# Designing a minibinder against ribosomal protein uL10

The target was large ribosomal subunit protein uL10.

Target sequence: MSEAIIAKKAEQVELIAEKMKAAASIVIVDSRGLTVDQDTVLRRSLRESGVEFKVIKNSILTRAAEKAGLDELKDVFVGPSAVAFSNEDVIAPAKVINDFTKTADALEIKGGAIEGAVSSKEEIQALATLPNREGMLSMLLSVLQAPVRNVAYAVKAVAENKEGAA

Starting binder: GPLSPYEAAVFITRVLIRMAERMLREARAAQAAEGSEESARMIRLLKRALVKLRELLPIAERELREAERRGEVHHHHQ

Modelled complex:
Amino acid sequence: MSEAIIAKKAEQVELIAEKMKAAASIVIVDSRGLTVDQDTVLRRSLRESGVEFKVIKNSILTRAAEKAGLDELKDVFVGPSAVAFSNEDVIAPAKVINDFTKTADALEIKGGAIEGAVSSKEEIQALATLPNREGMLSMLLSVLQAPVRNVAYAVKAVAENKEGAA
Amino acid sequence: GPLSPYEAAVFITRVLIRMAERMLREARAAQAAEGSEESARMIRLLKRALVKLRELLPIAERELREAERRGEVHHHHQ
């Protein structure tokens, strides 16, 4: 491998590591098998939600995750990976992607990192059940005004209602 | 499979704590830079929210453990 190629990969690793450190939410998917139309719709939906979405080689992702203190993500980087980054909205990547998996079988969530902690596919899917970013902020504010038990019940009720909602 | 409501409550509570901790760091930086009444108010709110969230977390974790003992929840990564 030439010195120029090695230096380019090192620059990409640094760039992606900085994105990982800055992101409030990171969701990693396998997007193989999406049609061109499906990929176009997904990318548009993510862009409209302020979410950056990139296909990145696993060798770069693994090293970037190590530099970002997200070492546990390396187990997720098996097979081709596309990564969704959001700096502000914790929910948007999970919600847009999870909603899309309901109609596009080829799209699969592999894992991610939410507010600096590595998270499983199932945890990301649970986050996607929240109505929006305002739902998270509303829960935070409700903690100030309500008994702790009522907040716990509200979170459980949101998770249960997803199963019954149309 | 999908998380139970008990597992989701624990996870979402942890996310709320980390989000509040990040927001608190940002509010403290803003207070140091500008010293505004808005950033001072945000710091007070986030400190109170964190106290309550840190009380909630062990309650949610206990409810999860009790649900697991009753057989209402399966471990996803055993």
């Amino acid at each position: 491998m030439s010195e120029a190629i090695i230096a380019k990969k090192a620059e990409q690793v640094e760039l992606i590591a900085e994105k990982m450190k800055a992101a409030a939410s990171i969701v990693i998917v396998d997007s193989r098998g999406l049609t061109v139309d499906q990929d176009t719709v997904l990318r548009r939906s993510l862009r409209e939600s302020g979410v950056e979405f990139k296909v990145i080689k696993n060798s770069i992702l693994t090293r970037a995750a190590e530099k970002a203190g997200l070492d546990e993500l390396k187990d997720v980087f098996v097979g081709p990976s596309a990564v969704a980054f959001s700096n502000e909205d914790v929910i948007a990547p999970a919600k847009v992607i999870n909603d899309f998996t309901k109609t596009a079988d080829a799209l699969e969530i592999k894992g991610g990192a939410i507010e600096g902690a590595v998270s499983s596919k199932e945890e990301i899917q649970a986050l996607a059940t929240l109505p929006n970013r305002e739902g998270m902020l509303s829960m935070l504010l409700s903690v100030l005004q309500a008994p702790v038990r009522n907040v716990a019940y509200a979170v459980k009720a949101v998770a249960e209602n997803k199963e019954g909602a149309a | 499979g999908p998380l139970s409501p008990y597992e989701a409550a624990v996870f979402i509570t942890r996310v709320l704590i980390r989000m509040a901790e990040r927001m608190l760091r940002e509010a403290r930086a803003a207070q140091a830079a500008e010293g505004s009444e808005e950033s001072a108010r945000m710091i007070r709110l986030l400190k109170r929210a964190l106290v309550k969230l840190r009380e909630l977390l062990p309650i949610a974790e206990r409810e999860l453990r009790e649900a697991e003992r009753r057989g209402e929840v399966h471990h996803h990564h055993q």

Every structure and effect described here was predicted by computation, and none was measured.

1. The first design made three binder substitutions: Leu3→Met, Arg18→Tyr and Lys52→Arg. Leu3 had touched target Glu122, Glu123 and Ala126, Arg18 had hydrogen-bonded to the backbone of target Ile114 and Glu115, and Lys52 had rested on target Val143 and Val148. With these adopted, the target was predicted to be held far more weakly. Arg52 bonded to the target's Ala146 backbone, but Met3 kept only Glu123 and Tyr18 lost the backbone bonds, which probably outweighed that gain.

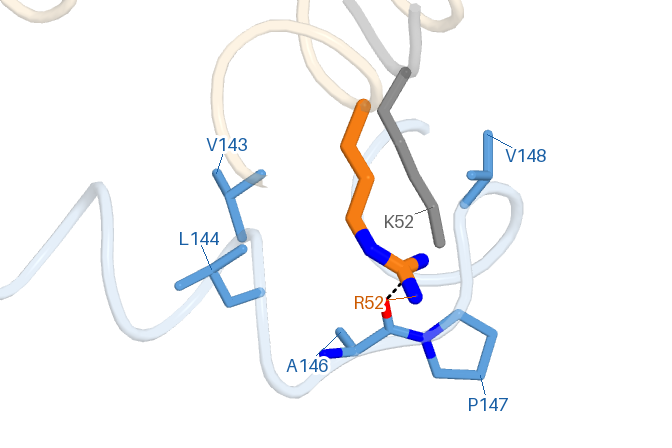
Lys52→Arg near target Val143, Ala146 and Val148, with the old side chain gray, the new one orange and target residues blue. These views use one predicted model apiece and draw its polar contacts as dashes; the description keeps to bonds found in a majority of the models.

2. Ile12→Leu changed a residue lying against target Leu130 and Val155, while Arg18→Leu replaced the backbone-binding arginine. With both in the binder, predicted affinity fell. The binder shifted, Leu12 traded Val155 for target Ala126, and Leu18 merely touched target Glu115. Leucine has no side-chain hydrogen-bond donor, a plausible cost at position 18.

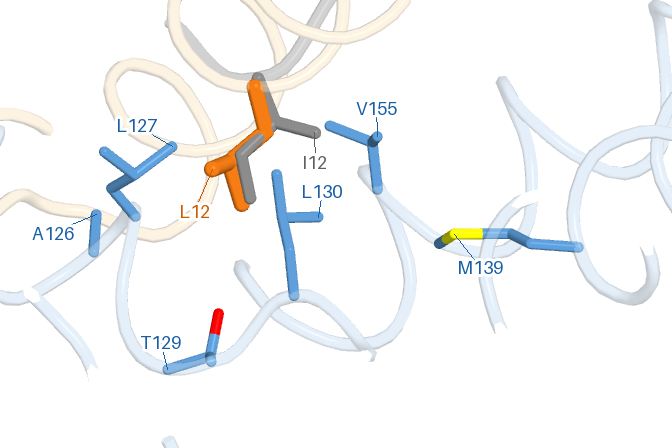
Ile12→Leu near target Ala126, Leu130 and Val155.

3. Ala8→Arg and Glu63→Gln replaced an alanine that grazed target Ala159 and a glutamate salt-bridged to target Lys156. They made for a binder predicted to be about unchanged, so the start remained the running best. Arg8 hydrogen-bonded to target Thr129, while Gln63 found no stable partner. Gain and loss may have cancelled.

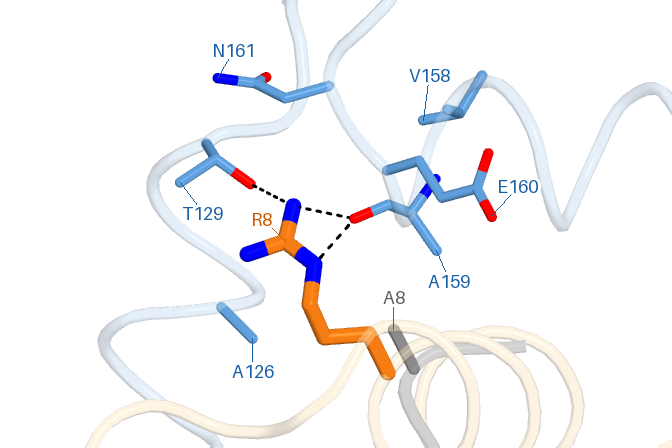
Ala8→Arg near target Thr129 and Ala159.

4. Next came Phe11→Gln, Leu56→Ile and Ile59→Met. Phe11 had lain against target Glu123 and Leu127, Leu56 against target Val148, Val151 and Ala152, and Ile59 just within reach of Val148. When these were introduced, the modelled complex was much weaker. Ile56 kept the same partners and Met59 stayed peripheral, but polar Gln11 lost Leu127, making the missing ring the likeliest cause.

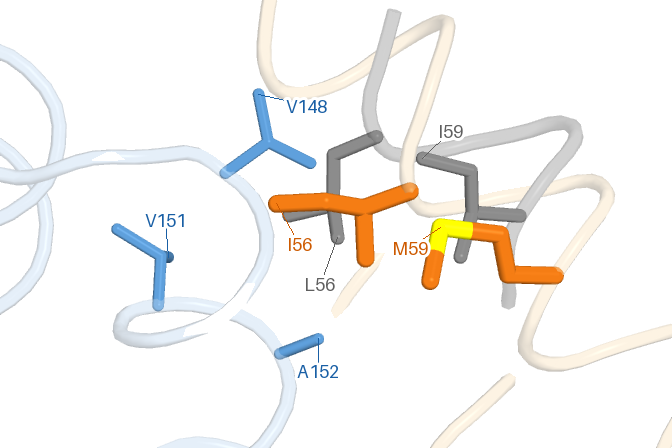
Leu56→Ile and Ile59→Met near target Val148, Val151 and Ala152.

5. This design combined Met23→His, Leu46→Phe and Leu56→Arg. Met23 had contacted target Leu137 and Leu140, Leu46 had only brushed Leu140, and Leu56 had covered the target's Val148 patch. With these swapped in, the binder was predicted to be stronger and became the running best. Phe46 settled against Leu140, while His23 and Arg56 made less contact than their predecessors and binder Glu63 lost its salt bridge. The larger ring's reach may explain the gain, though it was not tested alone.

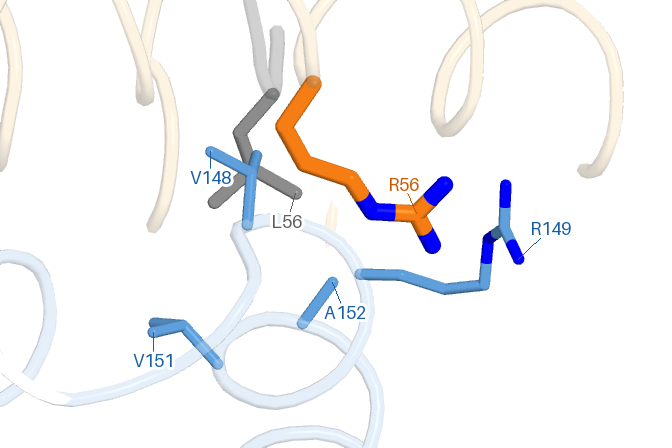
Leu56→Arg near target Val148, Val151 and Ala152.

6. On that new background came Leu16→Thr, Phe46→Leu and Arg48→Lys. Leu16 had nestled against target Met136, Met139 and Leu140, Phe46 against Leu140, and Arg48 had skimmed target Leu144. After these substitutions, predicted affinity was lower. Thr16 lost both methionines, Leu46 had no lasting contact and Lys48 stayed marginal. Smaller side chains probably left this hydrophobic surface poorly covered.

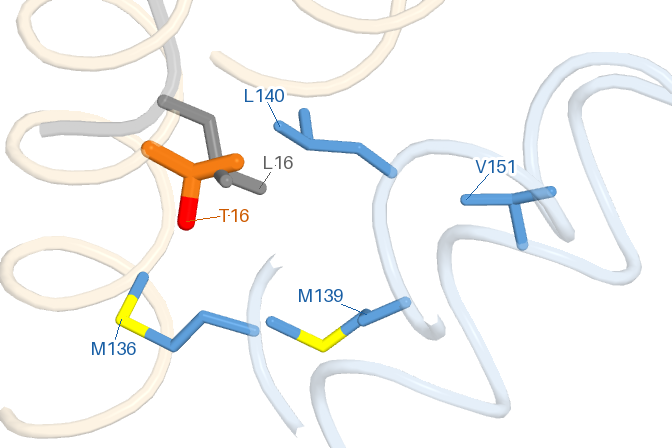
Leu16→Thr near target Met136, Met139 and Leu140.

7. Arg22→Asp and Ala49→Val altered the salt-bridge partner of target Glu115 and an alanine lightly touching target Leu140, Val143 and Leu144. With the pair adopted, the target was expected to be held much more weakly. Val49 pressed on both leucines, but the binder shifted and Asp22 sat close to Glu115. Turning attraction into repulsion probably hurt, and valine's bulk may have contributed.

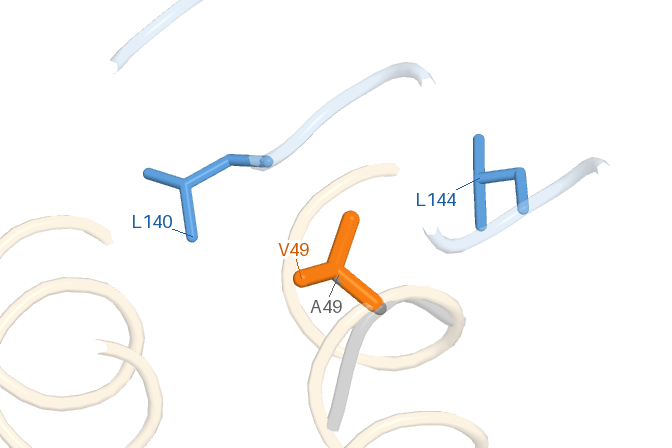
Ala49→Val near target Leu140 and Leu144, with the old binder laid onto the new pose.

8. Phe11→Leu, Leu16→Arg and Phe46→His changed the residues covering target Leu127, the target's methionine pair and target Leu140, respectively. Putting them into the binder cut predicted affinity sharply. It docked differently: Leu11 met target Met136, Arg16 bonded to target Val118, Ser119 and Glu123, and His46 grazed Glu123. A charge probably could not be accommodated where Leu16 had sat, and the new polar contacts did not compensate.

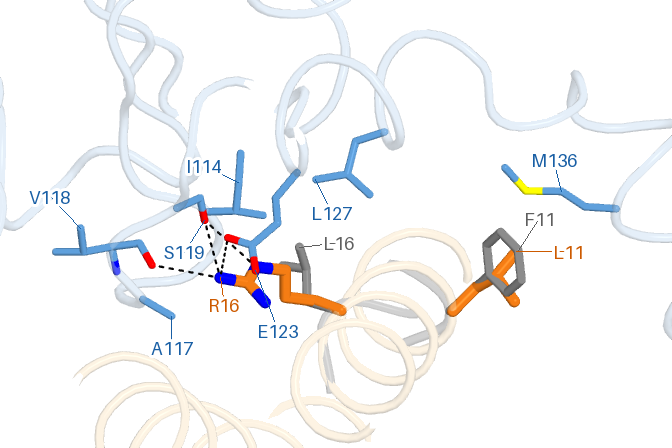
Leu16→Arg and Phe11→Leu near target Ser119, Glu123 and Met136, with the old binder laid onto the new pose.

9. Leu3→Phe enlarged a loop residue touching target Glu122, Glu123 and Ala126, and Ala20→Gly trimmed one touching target Leu140. Together they made for a worse predicted binder. Phe3 kept the same partners, whereas Gly20 lost Leu140. Glycine also tends to destabilize helices, so it was the more likely culprit.

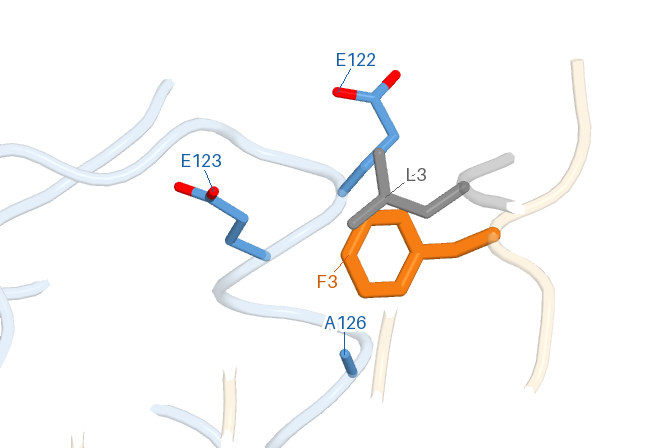
Leu3→Phe near target Glu122, Glu123 and Ala126.

10. Arg22→Asn and Lys52→Met replaced the arginine paired with target Glu115 and the lysine lying on target Val143 and Val148. Once they were introduced, the computed complex was far weaker. Asn22 still hydrogen-bonded to Glu115, and Met52 touched target Val143 and Leu144, but binder Met19 lost target Leu140. A neutral hydrogen bond may have been a poor substitute for the salt bridge.

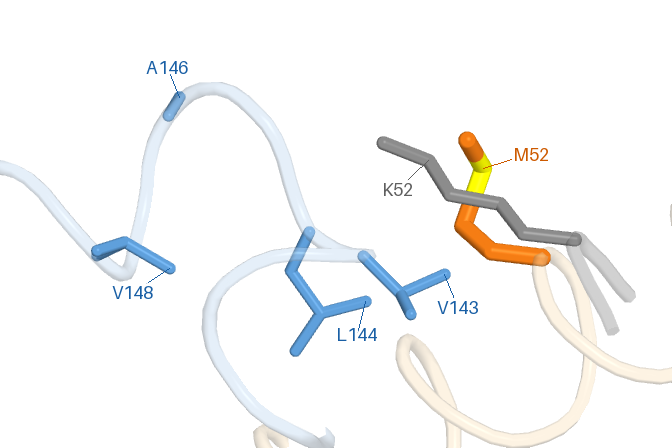
Lys52→Met near target Val143, Leu144 and Val148.

11. Phe11→Trp, Arg22→His and Leu45→Phe changed residues that had contacted target Glu123 and Leu127, Glu115, and Leu144, respectively. Swapping them in left a much weaker binder in the prediction. No reliable binding arrangement emerged, so contacts could not explain the result. Crowding by larger rings and loss of the salt bridge were both possible.

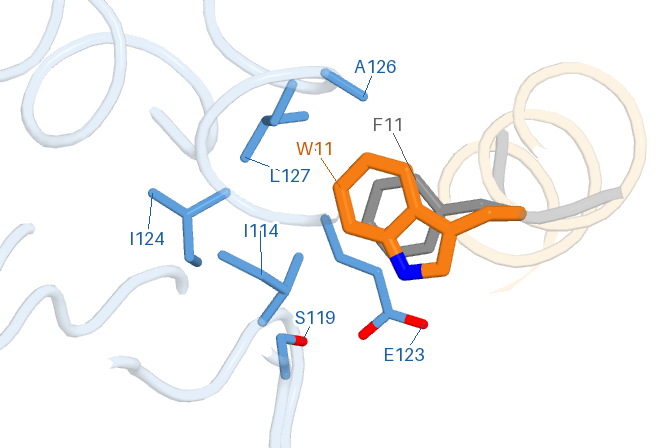
Phe11→Trp near target Glu123 and Leu127.

12. Phe11→Arg came with Met19→Asn. Phe11 had covered target Glu123 and Leu127, and Met19 had spanned target Glu115, Met136 and Leu140. Afterwards, predicted affinity was far lower. Again the binder could not be placed with confidence. Making two hydrophobic contact residues polar plausibly removed too much of the interface.

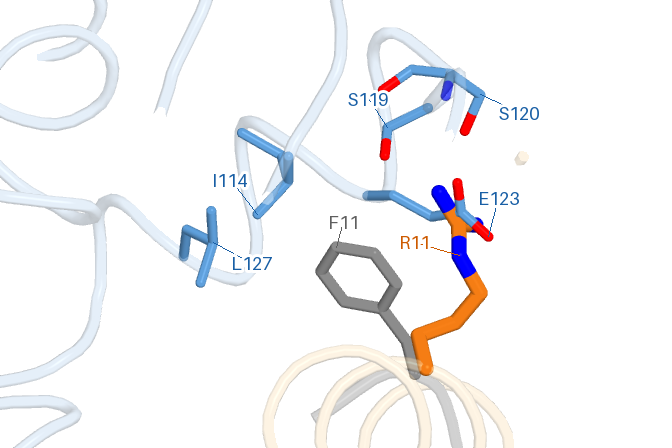
Phe11→Arg near target Glu123 and Leu127, with the variant laid onto the earlier design's pose.

13. The next substitutions were Arg18→Trp, His23→Ile and Arg56→Glu. Arg18 had bonded to the target backbone, His23 had grazed target Leu140, and Arg56 had leaned on target Val148. With all three adopted, the modelled hold on the target was far weaker. Ile23 stayed marginal and Glu56 kept Val148. Trp18 lay against target Ile114, Glu115 and Ala117 without the hydrogen bonds, suggesting that bulk could not replace them.

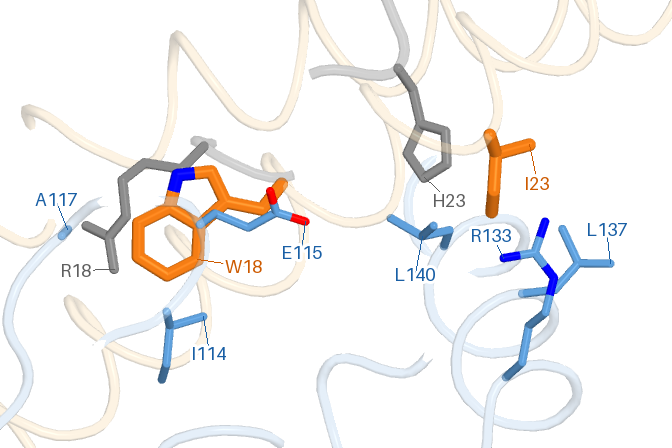
Arg18→Trp and His23→Ile near target Ile114, Glu115, Leu137 and Leu140.

14. Phe11→Leu and Leu16→Val shrank the residues facing target Glu123 and Leu127, and target Met136, Met139 and Leu140. With these in the binder, predicted affinity dropped steeply. Leu11 retained both partners, but Val16 reached only Leu140, and binder Val15 lost Met136. Valine was probably too short to reach the methionines.

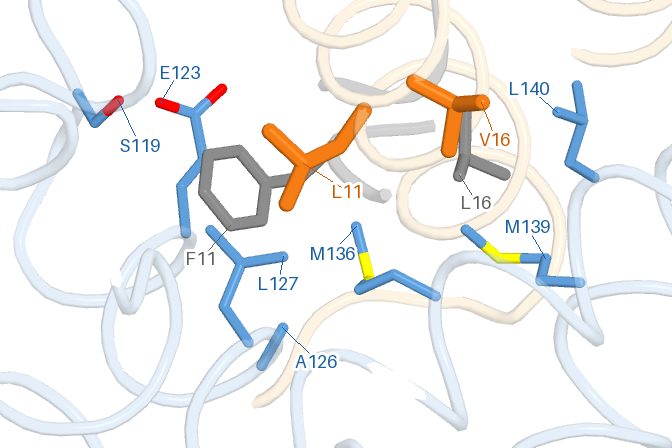
Leu16→Val and Phe11→Leu near target Leu127, Met136, Met139 and Leu140.

15. Phe11→Leu was then paired with Leu16→Ile, at the same sites facing target Leu127 and the methionines. This made for a far worse predicted binder. The pose shifted, yet both residues kept all their partners, so the contacts did not explain the loss. Shape may have mattered: leucine lacks a flat ring, and isoleucine branches closer to the backbone than leucine does.

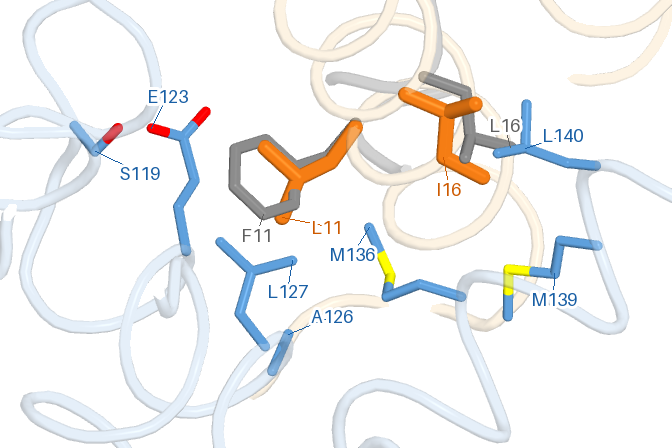
Leu16→Ile and Phe11→Leu near target Leu127, Met136, Met139 and Leu140.

16. Leu16→Ile and Met19→Gln altered two residues that had shared target Met136 and Leu140. When they were introduced, the predicted complex was weaker. Ile16 lost target Met139, and Gln19 touched only target Glu115. Glutamine approaches methionine in length, but its polar tip probably suited this greasy surface poorly.

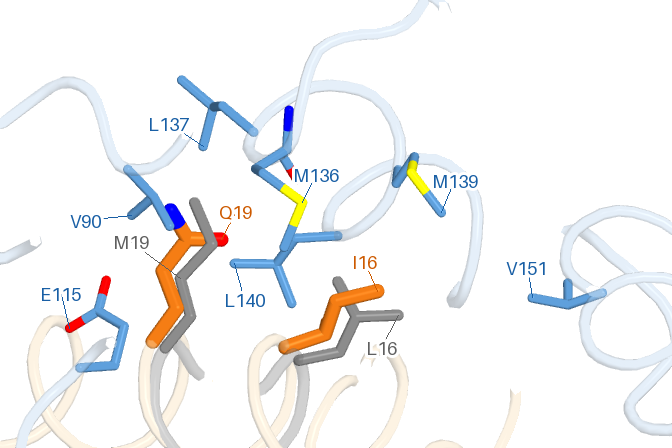
Met19→Gln and Leu16→Ile near target Glu115, Met136, Met139 and Leu140.

17. Ala8→Arg returned with Leu53→Asn. Ala8 had no consistent contact in the running best, while Leu53 had rested on target Val143. With the pair swapped in, the binder ended up stronger in the prediction and became the running best. The pose shifted, Arg8 hydrogen-bonded to target Thr129 and the Ala126 backbone, and Asn53 bonded to the target's Leu140 backbone. Binder Met42 and Leu45 also reached target Ala154 and Leu141, respectively. The new bonds probably helped, but Arg8 had brought no net gain in design 3, and neither substitution could be credited alone.

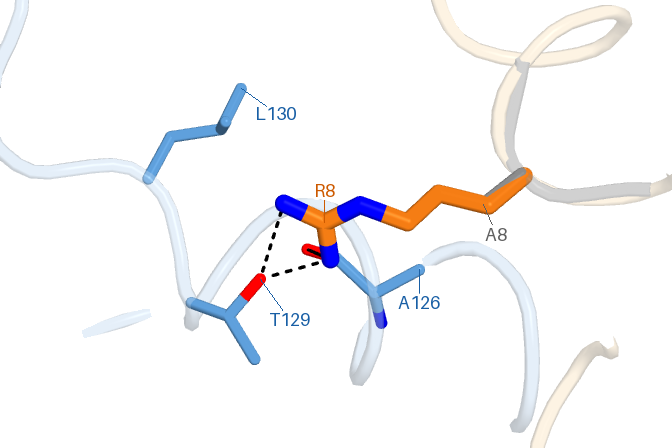
Ala8→Arg near target Ala126, Thr129 and Leu130, with the old binder laid onto the new pose.

18. Leu16→Phe, Arg18→Val and Lys52→Tyr replaced the residues on the target's methionine patch, its Ile114–Glu115 backbone and its Val143, respectively. After these substitutions, computed affinity was much lower. The binder shifted, and Tyr52 added target Leu144, but Phe16 kept only target Met136 and Val18 lost the backbone bonds. A poorly fitting ring and the missing bonds were both plausible causes.

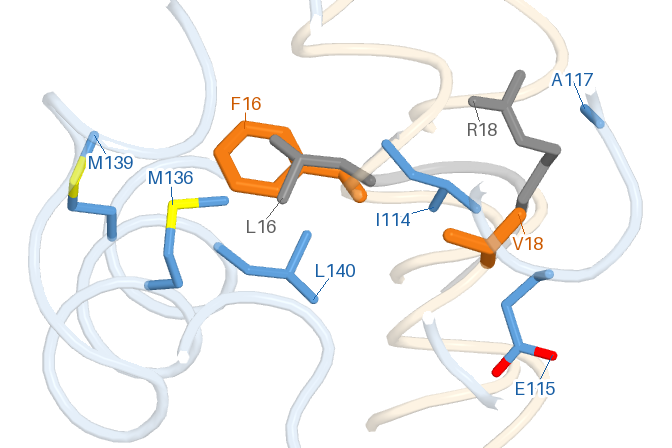
Leu16→Phe and Arg18→Val near target Ile114, Glu115, Met136 and Leu140.

The best design overall was design 17. It carried Ala8→Arg, Met23→His, Leu46→Phe, Leu53→Asn and Leu56→Arg, had a confidently modelled interface, and was predicted to bind better than the start.

Final binder: GPLSPYERAVFITRVLIRMAERHLREARAAQAAEGSEESARMIRLFKRALVKNRERLPIAERELREAERRGEVHHHHQ

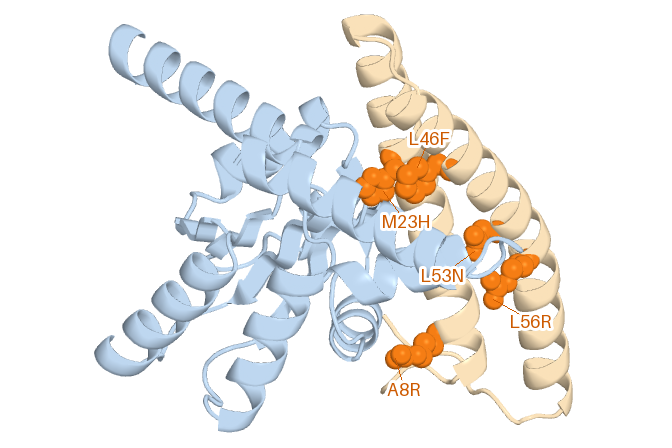
The whole final complex, with the target pale blue, the binder pale orange and side chains that differ from the start as orange spheres.

The predictions favored a well-fitted hydrophobic center: binder Leu16 and Met19 against the target's Met136 region, with Ala20, Phe46 and Leu45 covering target Leu140, Leu141 and Leu144 between them. They also favored keeping binder Phe11 beside target Glu123. Around that center, they favored binder Arg18 bonding to the target's Ile114–Glu115 backbone and Arg22 pairing with Glu115, together with hydrogen bonds from Arg8 to target Ala126 and Thr129 and from Asn53 to target Leu140.

Because substitutions always came in groups, these preferences remain inferences. The predictions argued against shortening, rebranching, enlarging or charging binder position 16, making 19 polar, replacing Phe11 or Lys52, and giving up either Arg18 or Arg22, particularly for an acid facing target Glu115.